A sugar-binding site asks two things of a protein binder: to cover exposed aromatic rings, and to find partners for the charged and polar side chains that would otherwise sit comfortably in water. The target here, a galectin from Takifugu rubripes, posed that problem to a nanobody. None of these binders was made or assayed, so every structure and outcome is a prediction.

Target sequence: KIPYMGPIYGGLKDGMSVNIQGTAHEDMDSFMINLRSAESESSDIALHFNPRFTGWDKVVFNSFENDSWGSEEKIRSMPFTKGQPFKIVGQRTLEFNHLDGQDFYTFSHRIPLERVCAIHIAGQVSIQSIKVLGVRL

Starting nanobody: EVQLVESGGGLVQAGGSLRLSCVASGIRVLLYPLAWYRQPPGNERDWVATIASTSTDYADSVKGRFTVSRDNAKNTLYLQMNSLEPEDTATYYCWDQYNNIWGQGTLVTVSS

Folding the sequences together gives this model.
Amino acid sequence: KIPYMGPIYGGLKDGMSVNIQGTAHEDMDSFMINLRSAESESSDIALHFNPRFTGWDKVVFNSFENDSWGSEEKIRSMPFTKGQPFKIVGQRTLEFNHLDGQDFYTFSHRIPLERVCAIHIAGQVSIQSIKVLGVRL
Amino acid sequence: EVQLVESGGGLVQAGGSLRLSCVASGIRVLLYPLAWYRQPPGNERDWVATIASTSTDYADSVKGRFTVSRDNAKNTLYLQMNSLEPEDTATYYCWDQYNNIWGQGTLVTVSS
Repeated sequence: KIPYMGPIYGGLKDGMSVNIQGTAHEDMDSFMINLRSAESESSDIALHFNPRFTGWDKVVFNSFENDSWGSEEKIRSMPFTKGQPFKIVGQRTLEFNHLDGQDFYTFSHRIPLERVCAIHIAGQVSIQSIKVLGVRL
Repeated sequence: EVQLVESGGGLVQAGGSLRLSCVASGIRVLLYPLAWYRQPPGNERDWVATIASTSTDYADSVKGRFTVSRDNAKNTLYLQMNSLEPEDTATYYCWDQYNNIWGQGTLVTVSS
């Protein structure tokens, strides 16, 4: 159910991935996926992932620490299509490397991944699954 | 329970200035992408400006004349409109993109 706020039990660890399957609504103007330090809208955001369709199409990446946004990184490649399903795989935390099986973008760590304990999703999307998968070596 | 309430509209002479406010509840303006749209009489609603995270973007028709901003302490979105023209006459709305919530609108009339 969107907006969604849920825990990542045990936090993110090296070798884990965040796997999200969803659908962009026909009338979507934007959505966001936040990897947060707690299940609270006041908590830090290690990764703010924000595709936007208003103005010109772009995907925005940022962090939020101590009630302040960090330096914005943005790209003009828009891998999402309104009304279509999508699959996102974030590997090595904070790196959205695969959209629908294709490498997309790497956002460098600003906040240690061990601090990521929640996922927050909002905007005009439907989410079918959220999985945090681990690789134990 | 997200609510957006616009204010500050009115009648202003061409060349004048006006500042619109949009007070938000149920969300933090610092964290949510918010936009201004306007609906001229008898026309469709047009995008004006967006503020999200640390970036702003504007429609070409208002660049250089309008400035969007927010005040985190007052949880308020602003639209500063300068060098107003009769073509800016419209009802102005703020919009919460994530929740698809619109305010009630505030009418701006720019006279010649």

Each variant was compared with the reference, the best design up to that point. Numbering is sequential along each chain, not an antibody scheme, and residues belong to the nanobody unless marked as the target's.

## Positions 54 and 100

Changing T to H at position 54 and N to Q at position 100 left predicted binding about the same. In CDR2, H54 rested on target W69 as threonine had. In CDR3, Q100 gained a hydrogen bond to the backbone of target G123, without evident benefit.

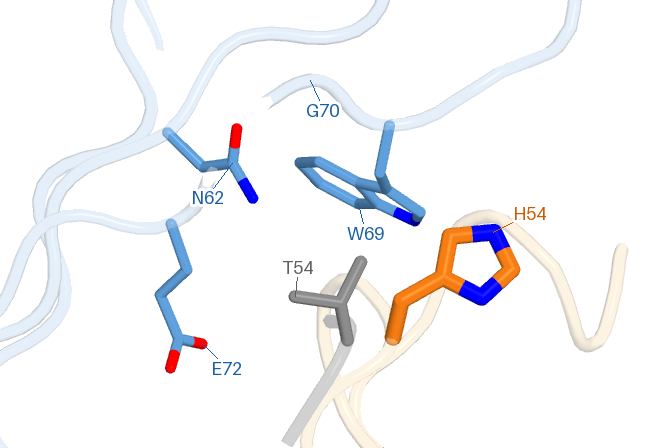
T to H at position 54 near target W69 and E72, with the old side chain gray, the new one orange and target residues blue. Here and below, any dashes link polar atoms that lie close in one sampled model; the description keeps to bonds found in a majority of the models.

## Positions 30 and 54

With L to A at position 30 and T to V at position 54, the modelled interface held steady. In CDR1, A30 lost leucine's packing against target F64 and W69 but kept the backbone hydrogen bond to the latter. V54 touched target W69 and E72, perhaps compensating.

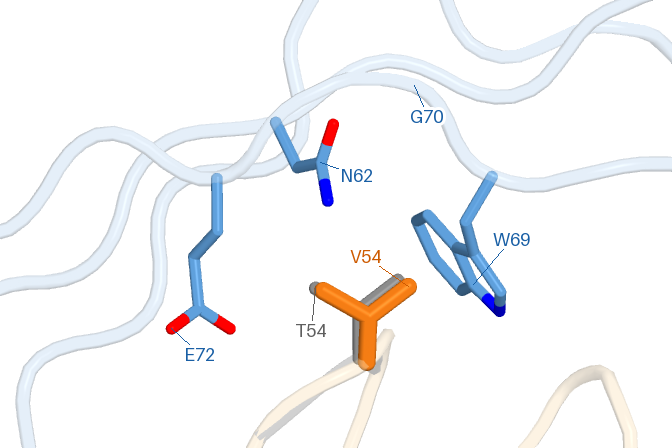
T to V at position 54, beside target N62, W69 and E72.

## Positions 53 and 100

The variant with S to I at position 53 and N to L at position 100 was predicted to bind more weakly. It could not be placed reliably. S53 had hydrogen-bonded to target R52 and E72, which isoleucine's side chain cannot do, while N100 had no steady partner.

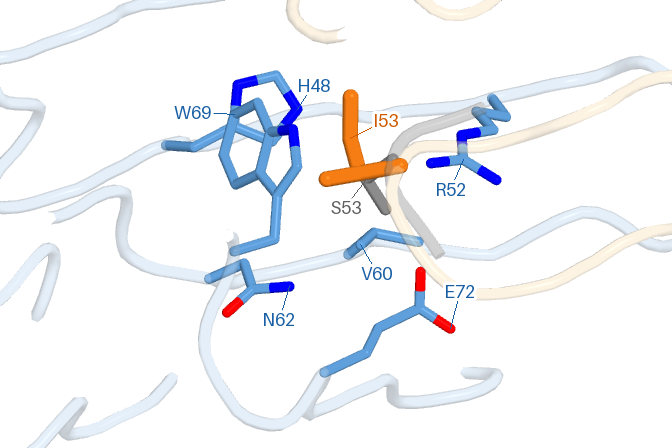
S to I at position 53, among target R52, W69 and E72.

## Positions 30 and 31

Mutating L to S at position 30 and L to D at position 31 was predicted to destabilize the complex severely. No dependable structure emerged, but both leucines had covered target F64 and W69, and small polar or charged groups probably suited those rings poorly.

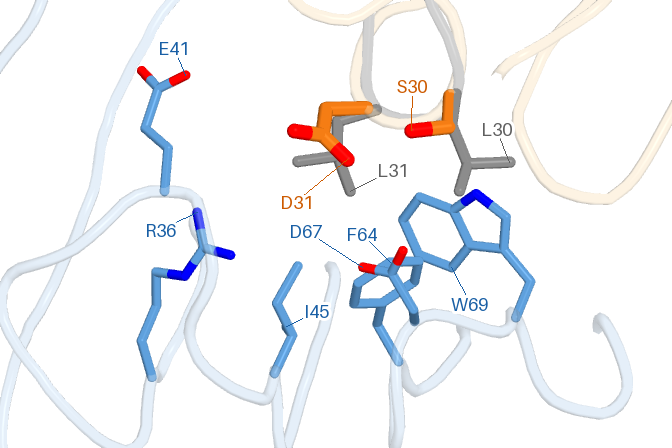
L to S at position 30 and L to D at position 31, laid onto the reference's pose near target F64 and W69.

## Positions 52 and 98

A to D at position 52 with Y to N at position 98 made little difference to predicted binding. Where alanine had hardly reached the target, D52 formed a salt bridge with target R52 and a hydrogen bond with target H48. N98 lost tyrosine's contacts with target F31, N50 and G123, so gain and loss may have cancelled.

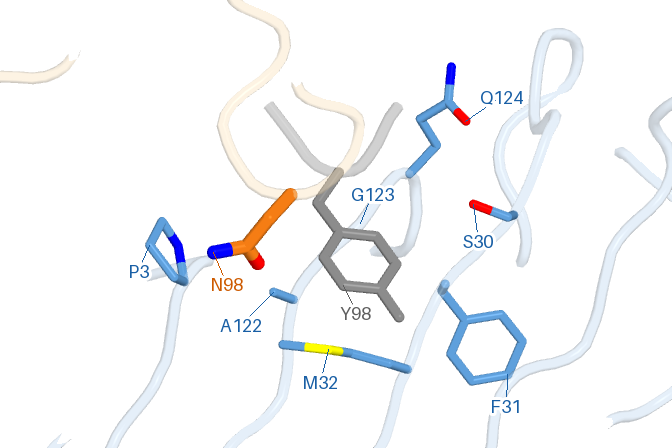
Y to N at position 98, facing target F31, M32 and A122.

## Positions 31 and 54

The modelled interface deteriorated sharply with L to F at position 31 and T to Y at position 54. Both original residues had leaned on target W69. Two bulky rings may have crowded it, although the variant's geometry was too uncertain to tell.

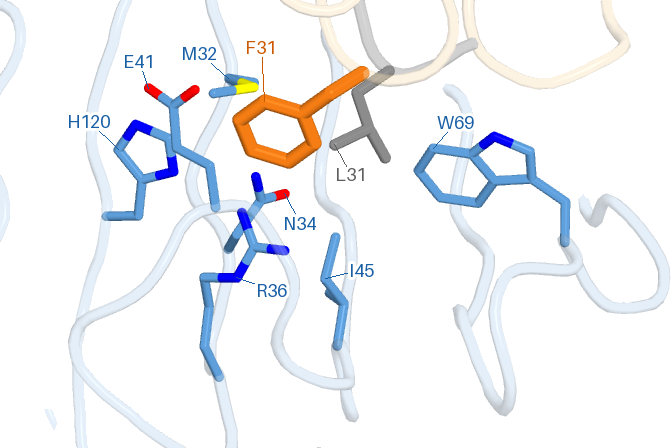
L to F at position 31, near target E41, I45 and W69.

## Positions 28 and 55

After R to G at position 28 and S to T at position 55, the nanobody was predicted to bind far more weakly. Glycine could not keep R28's salt bridge to target D67, and threonine's extra methyl may have disturbed S55's hydrogen bonds to target R52 and E72. No trustworthy pose was available to separate these possibilities.

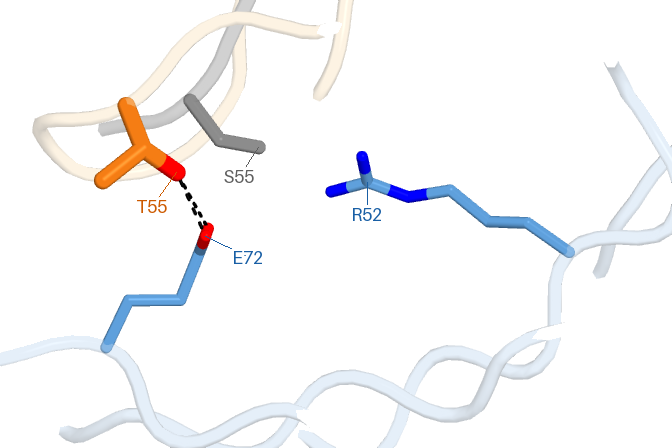
S to T at position 55, with target R52 and E72.

## Positions 33 and 98

Together, P to T at position 33 and Y to D at position 98 were predicted to destabilize the complex. The new contacts were unclear. P33 had made no steady contact, whereas Y98 had lain across target F31, M32, A122 and G123, a largely nonpolar patch unlikely to welcome a charge.

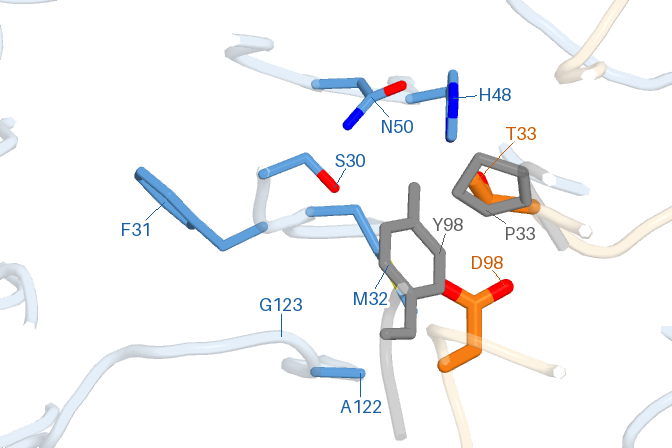
P to T at position 33 and Y to D at position 98, near target S30, M32 and A122.

## Positions 53 and 98

Predicted binding hardly moved with S to G at position 53 and Y to W at position 98. G53 gave up serine's hydrogen bonds. W98 kept a ring against target M32, A122 and G123 and hydrogen-bonded to target S30 instead of target N50, possibly offsetting that loss.

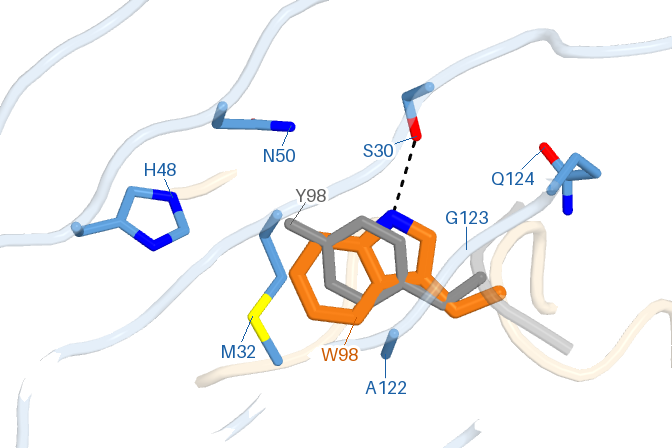
Y to W at position 98, among target S30, M32, H48 and A122.

## Positions 33 and 54

Introducing P to K at position 33 and T to K at position 54 made the modelled interface deteriorate greatly. T54 had sat against target W69, and neither lysine could be located with confidence. Added positive charge may have been unwelcome at a site containing target R52 and K58.

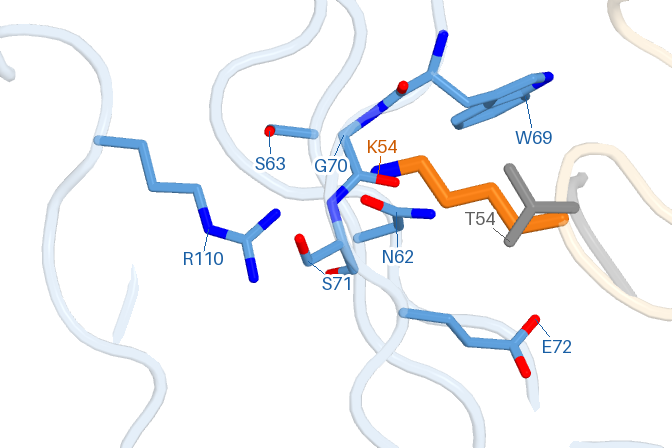
T to K at position 54, laid onto the reference's pose near target W69 and E72.

## Positions 30 and 52

Pairing L to A at position 30 with A to S at position 52 left predicted stability essentially unchanged. A30 retained its backbone bond to target W69 and still touched target F64. S52 added hydrogen bonds to target N50 and R52, yet the pair brought no net gain.

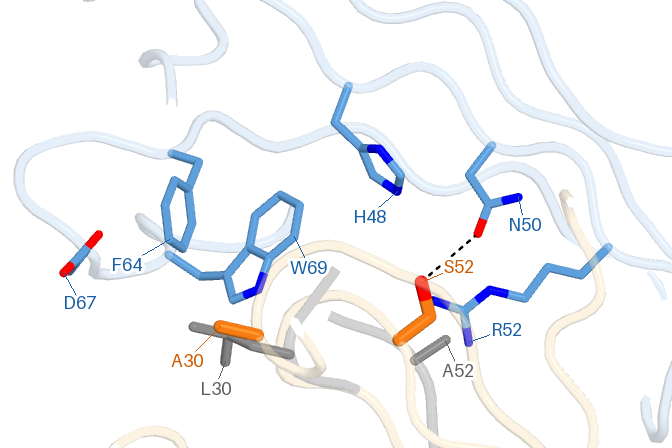
L to A at position 30 and A to S at position 52, with target N50, R52, F64 and W69.

## Positions 28 and 97

The variant carrying R to N at position 28 and Q to L at position 97 was predicted to bind about as tightly as the reference. The salt bridge to target D67 disappeared, suggesting it was dispensable here. L97 traded a hydrogen bond to target S30 for packing on target S30 and G123.

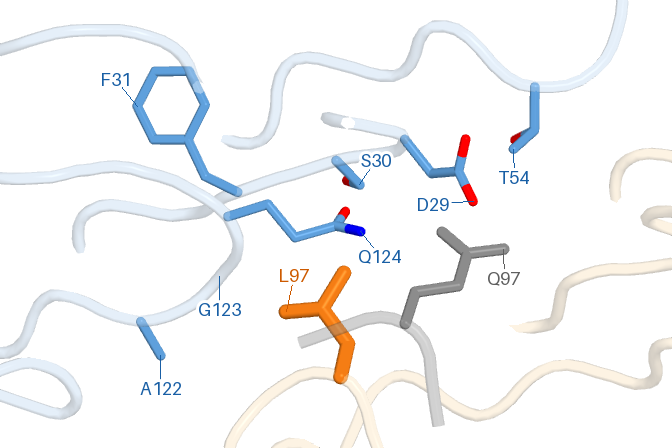
Q to L at position 97, beside target S30, G123 and Q124.

## Positions 33 and 55

With P to Q at position 33 and S to N at position 55, the modelled interface improved. Unlike proline, Q33 hydrogen-bonded to target S30. N55 preserved the bonds to target R52 and E72 while also reaching target W56, and Q97 gained a bond to target Q124. The amides apparently extended the polar network, and both were carried into the new reference.

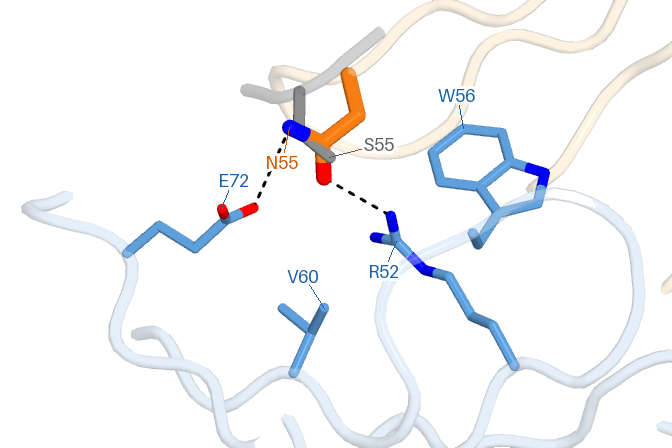
S to N at position 55, near target R52, W56 and E72.

## Positions 27 and 97

Changing I to R at position 27 and Q to T at position 97 was predicted to destabilize the complex strongly. I27 had lacked a steady contact, while Q97 had bonded to target S30 and Q124. Threonine may have fallen short, or arginine may have unsettled CDR1, but the pose remained unresolved.

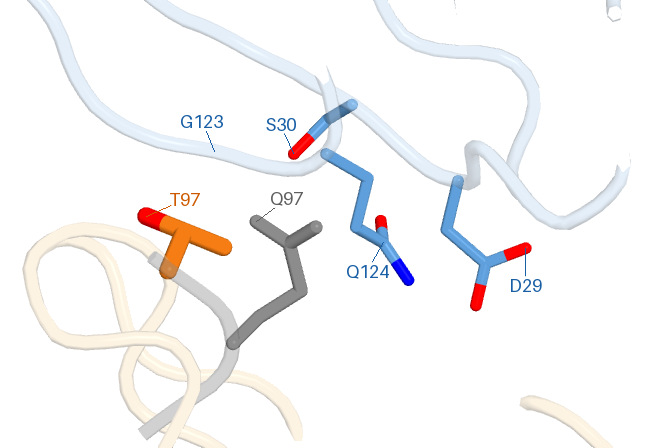
Q to T at position 97, with target S30 and Q124.

## Positions 28 and 52

Much weaker binding was predicted for R to L at position 28 with A to S at position 52. In this reference, R28 had engaged target E41 as well as target D67, and A52 had rested on target W56. No reliable arrangement emerged. Serine had been tolerated earlier, which cast suspicion on leucine, though the surroundings had since changed.

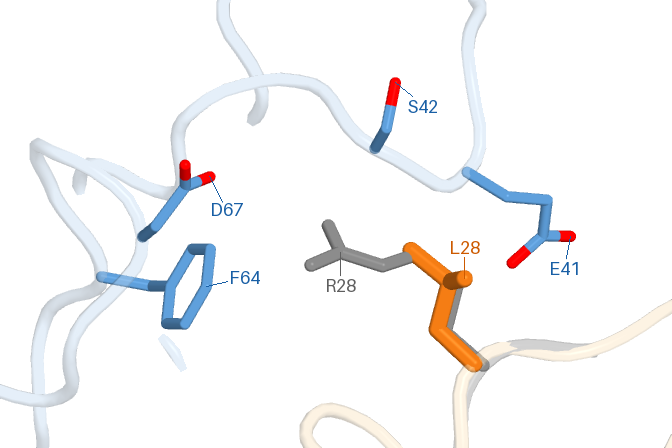
R to L at position 28, near target E41 and D67.

## Positions 28 and 53

The modelled interface deteriorated markedly after R to K at position 28 and S to Y at position 53. Lysine kept the positive charge, but tyrosine put a large ring where serine had fitted against target R52 and W69. Crowding was plausible, though no credible structure confirmed it.

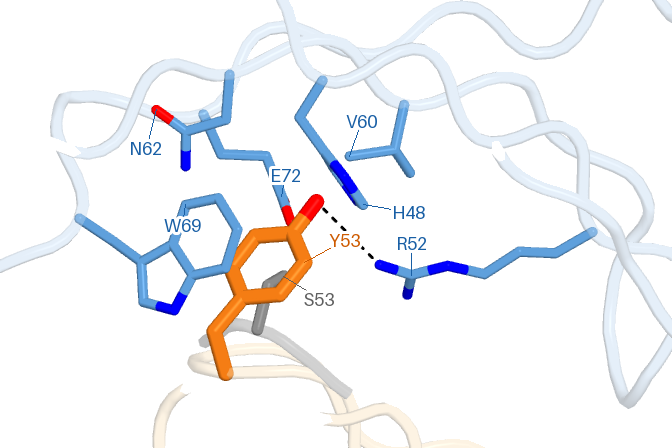
S to Y at position 53, among target R52, N62 and W69.

## Positions 30 and 97

The variant with L to I at position 30 and Q to A at position 97 was predicted to bind more tightly and became the reference. I30 kept leucine's contacts with target F64 and W69. A97 lost the contacts with target S30 but bonded to target Q124 through its own backbone, while Y98 left target F31. These contacts did not readily explain the gain.

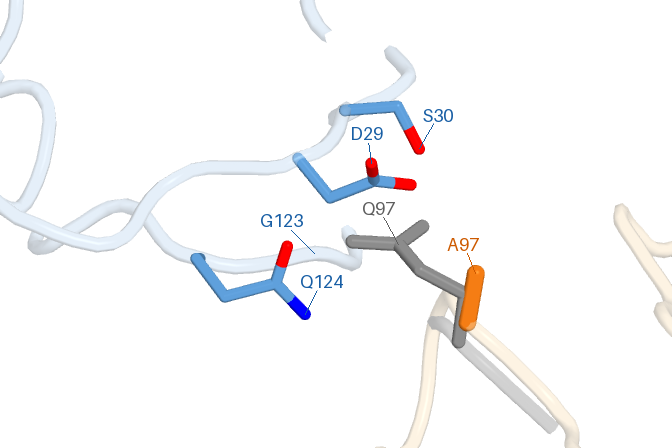
Q to A at position 97, beside target S30, G123 and Q124.

## The design and the site

The best design overall combined L to I at position 30, P to Q at position 33, S to N at position 55 and Q to A at position 97. It was predicted to bind far more tightly than the start, with moderate confidence in its modelled interface.

Final nanobody: EVQLVESGGGLVQAGGSLRLSCVASGIRVILYQLAWYRQPPGNERDWVATIASTNTDYADSVKGRFTVSRDNAKNTLYLQMNSLEPEDTATYYCWDAYNNIWGQGTLVTVSS

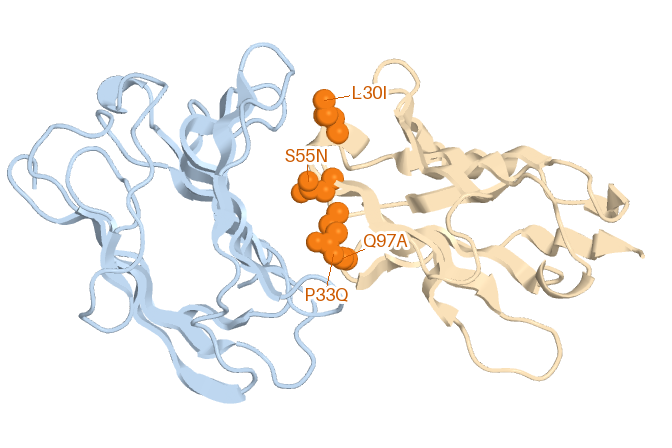
The final complex, with the target pale blue, the nanobody pale orange and side chains that differ from the start as orange spheres.

For this target, the predictions favored aliphatic side chains at positions 30 and 31 over target F64 and W69, although alanine was tolerated at 30. They favored compact residues at positions 52 to 55, with S53 and N55 hydrogen-bonding to target R52 and N55 also to target E72. Around this core, R28 and Y32 met target E41, Q33 reached target D29 and S30, and an aromatic ring at position 98 covered target M32. Alanine sufficed at position 97.

Because mutations came in pairs, no single one earned sole credit or blame. The predictions disfavored combinations that made both 30 and 31 polar, put bulky side chains at 53 or rings at both 31 and 54, added lysines at 33 and 54, or placed an acid at 98.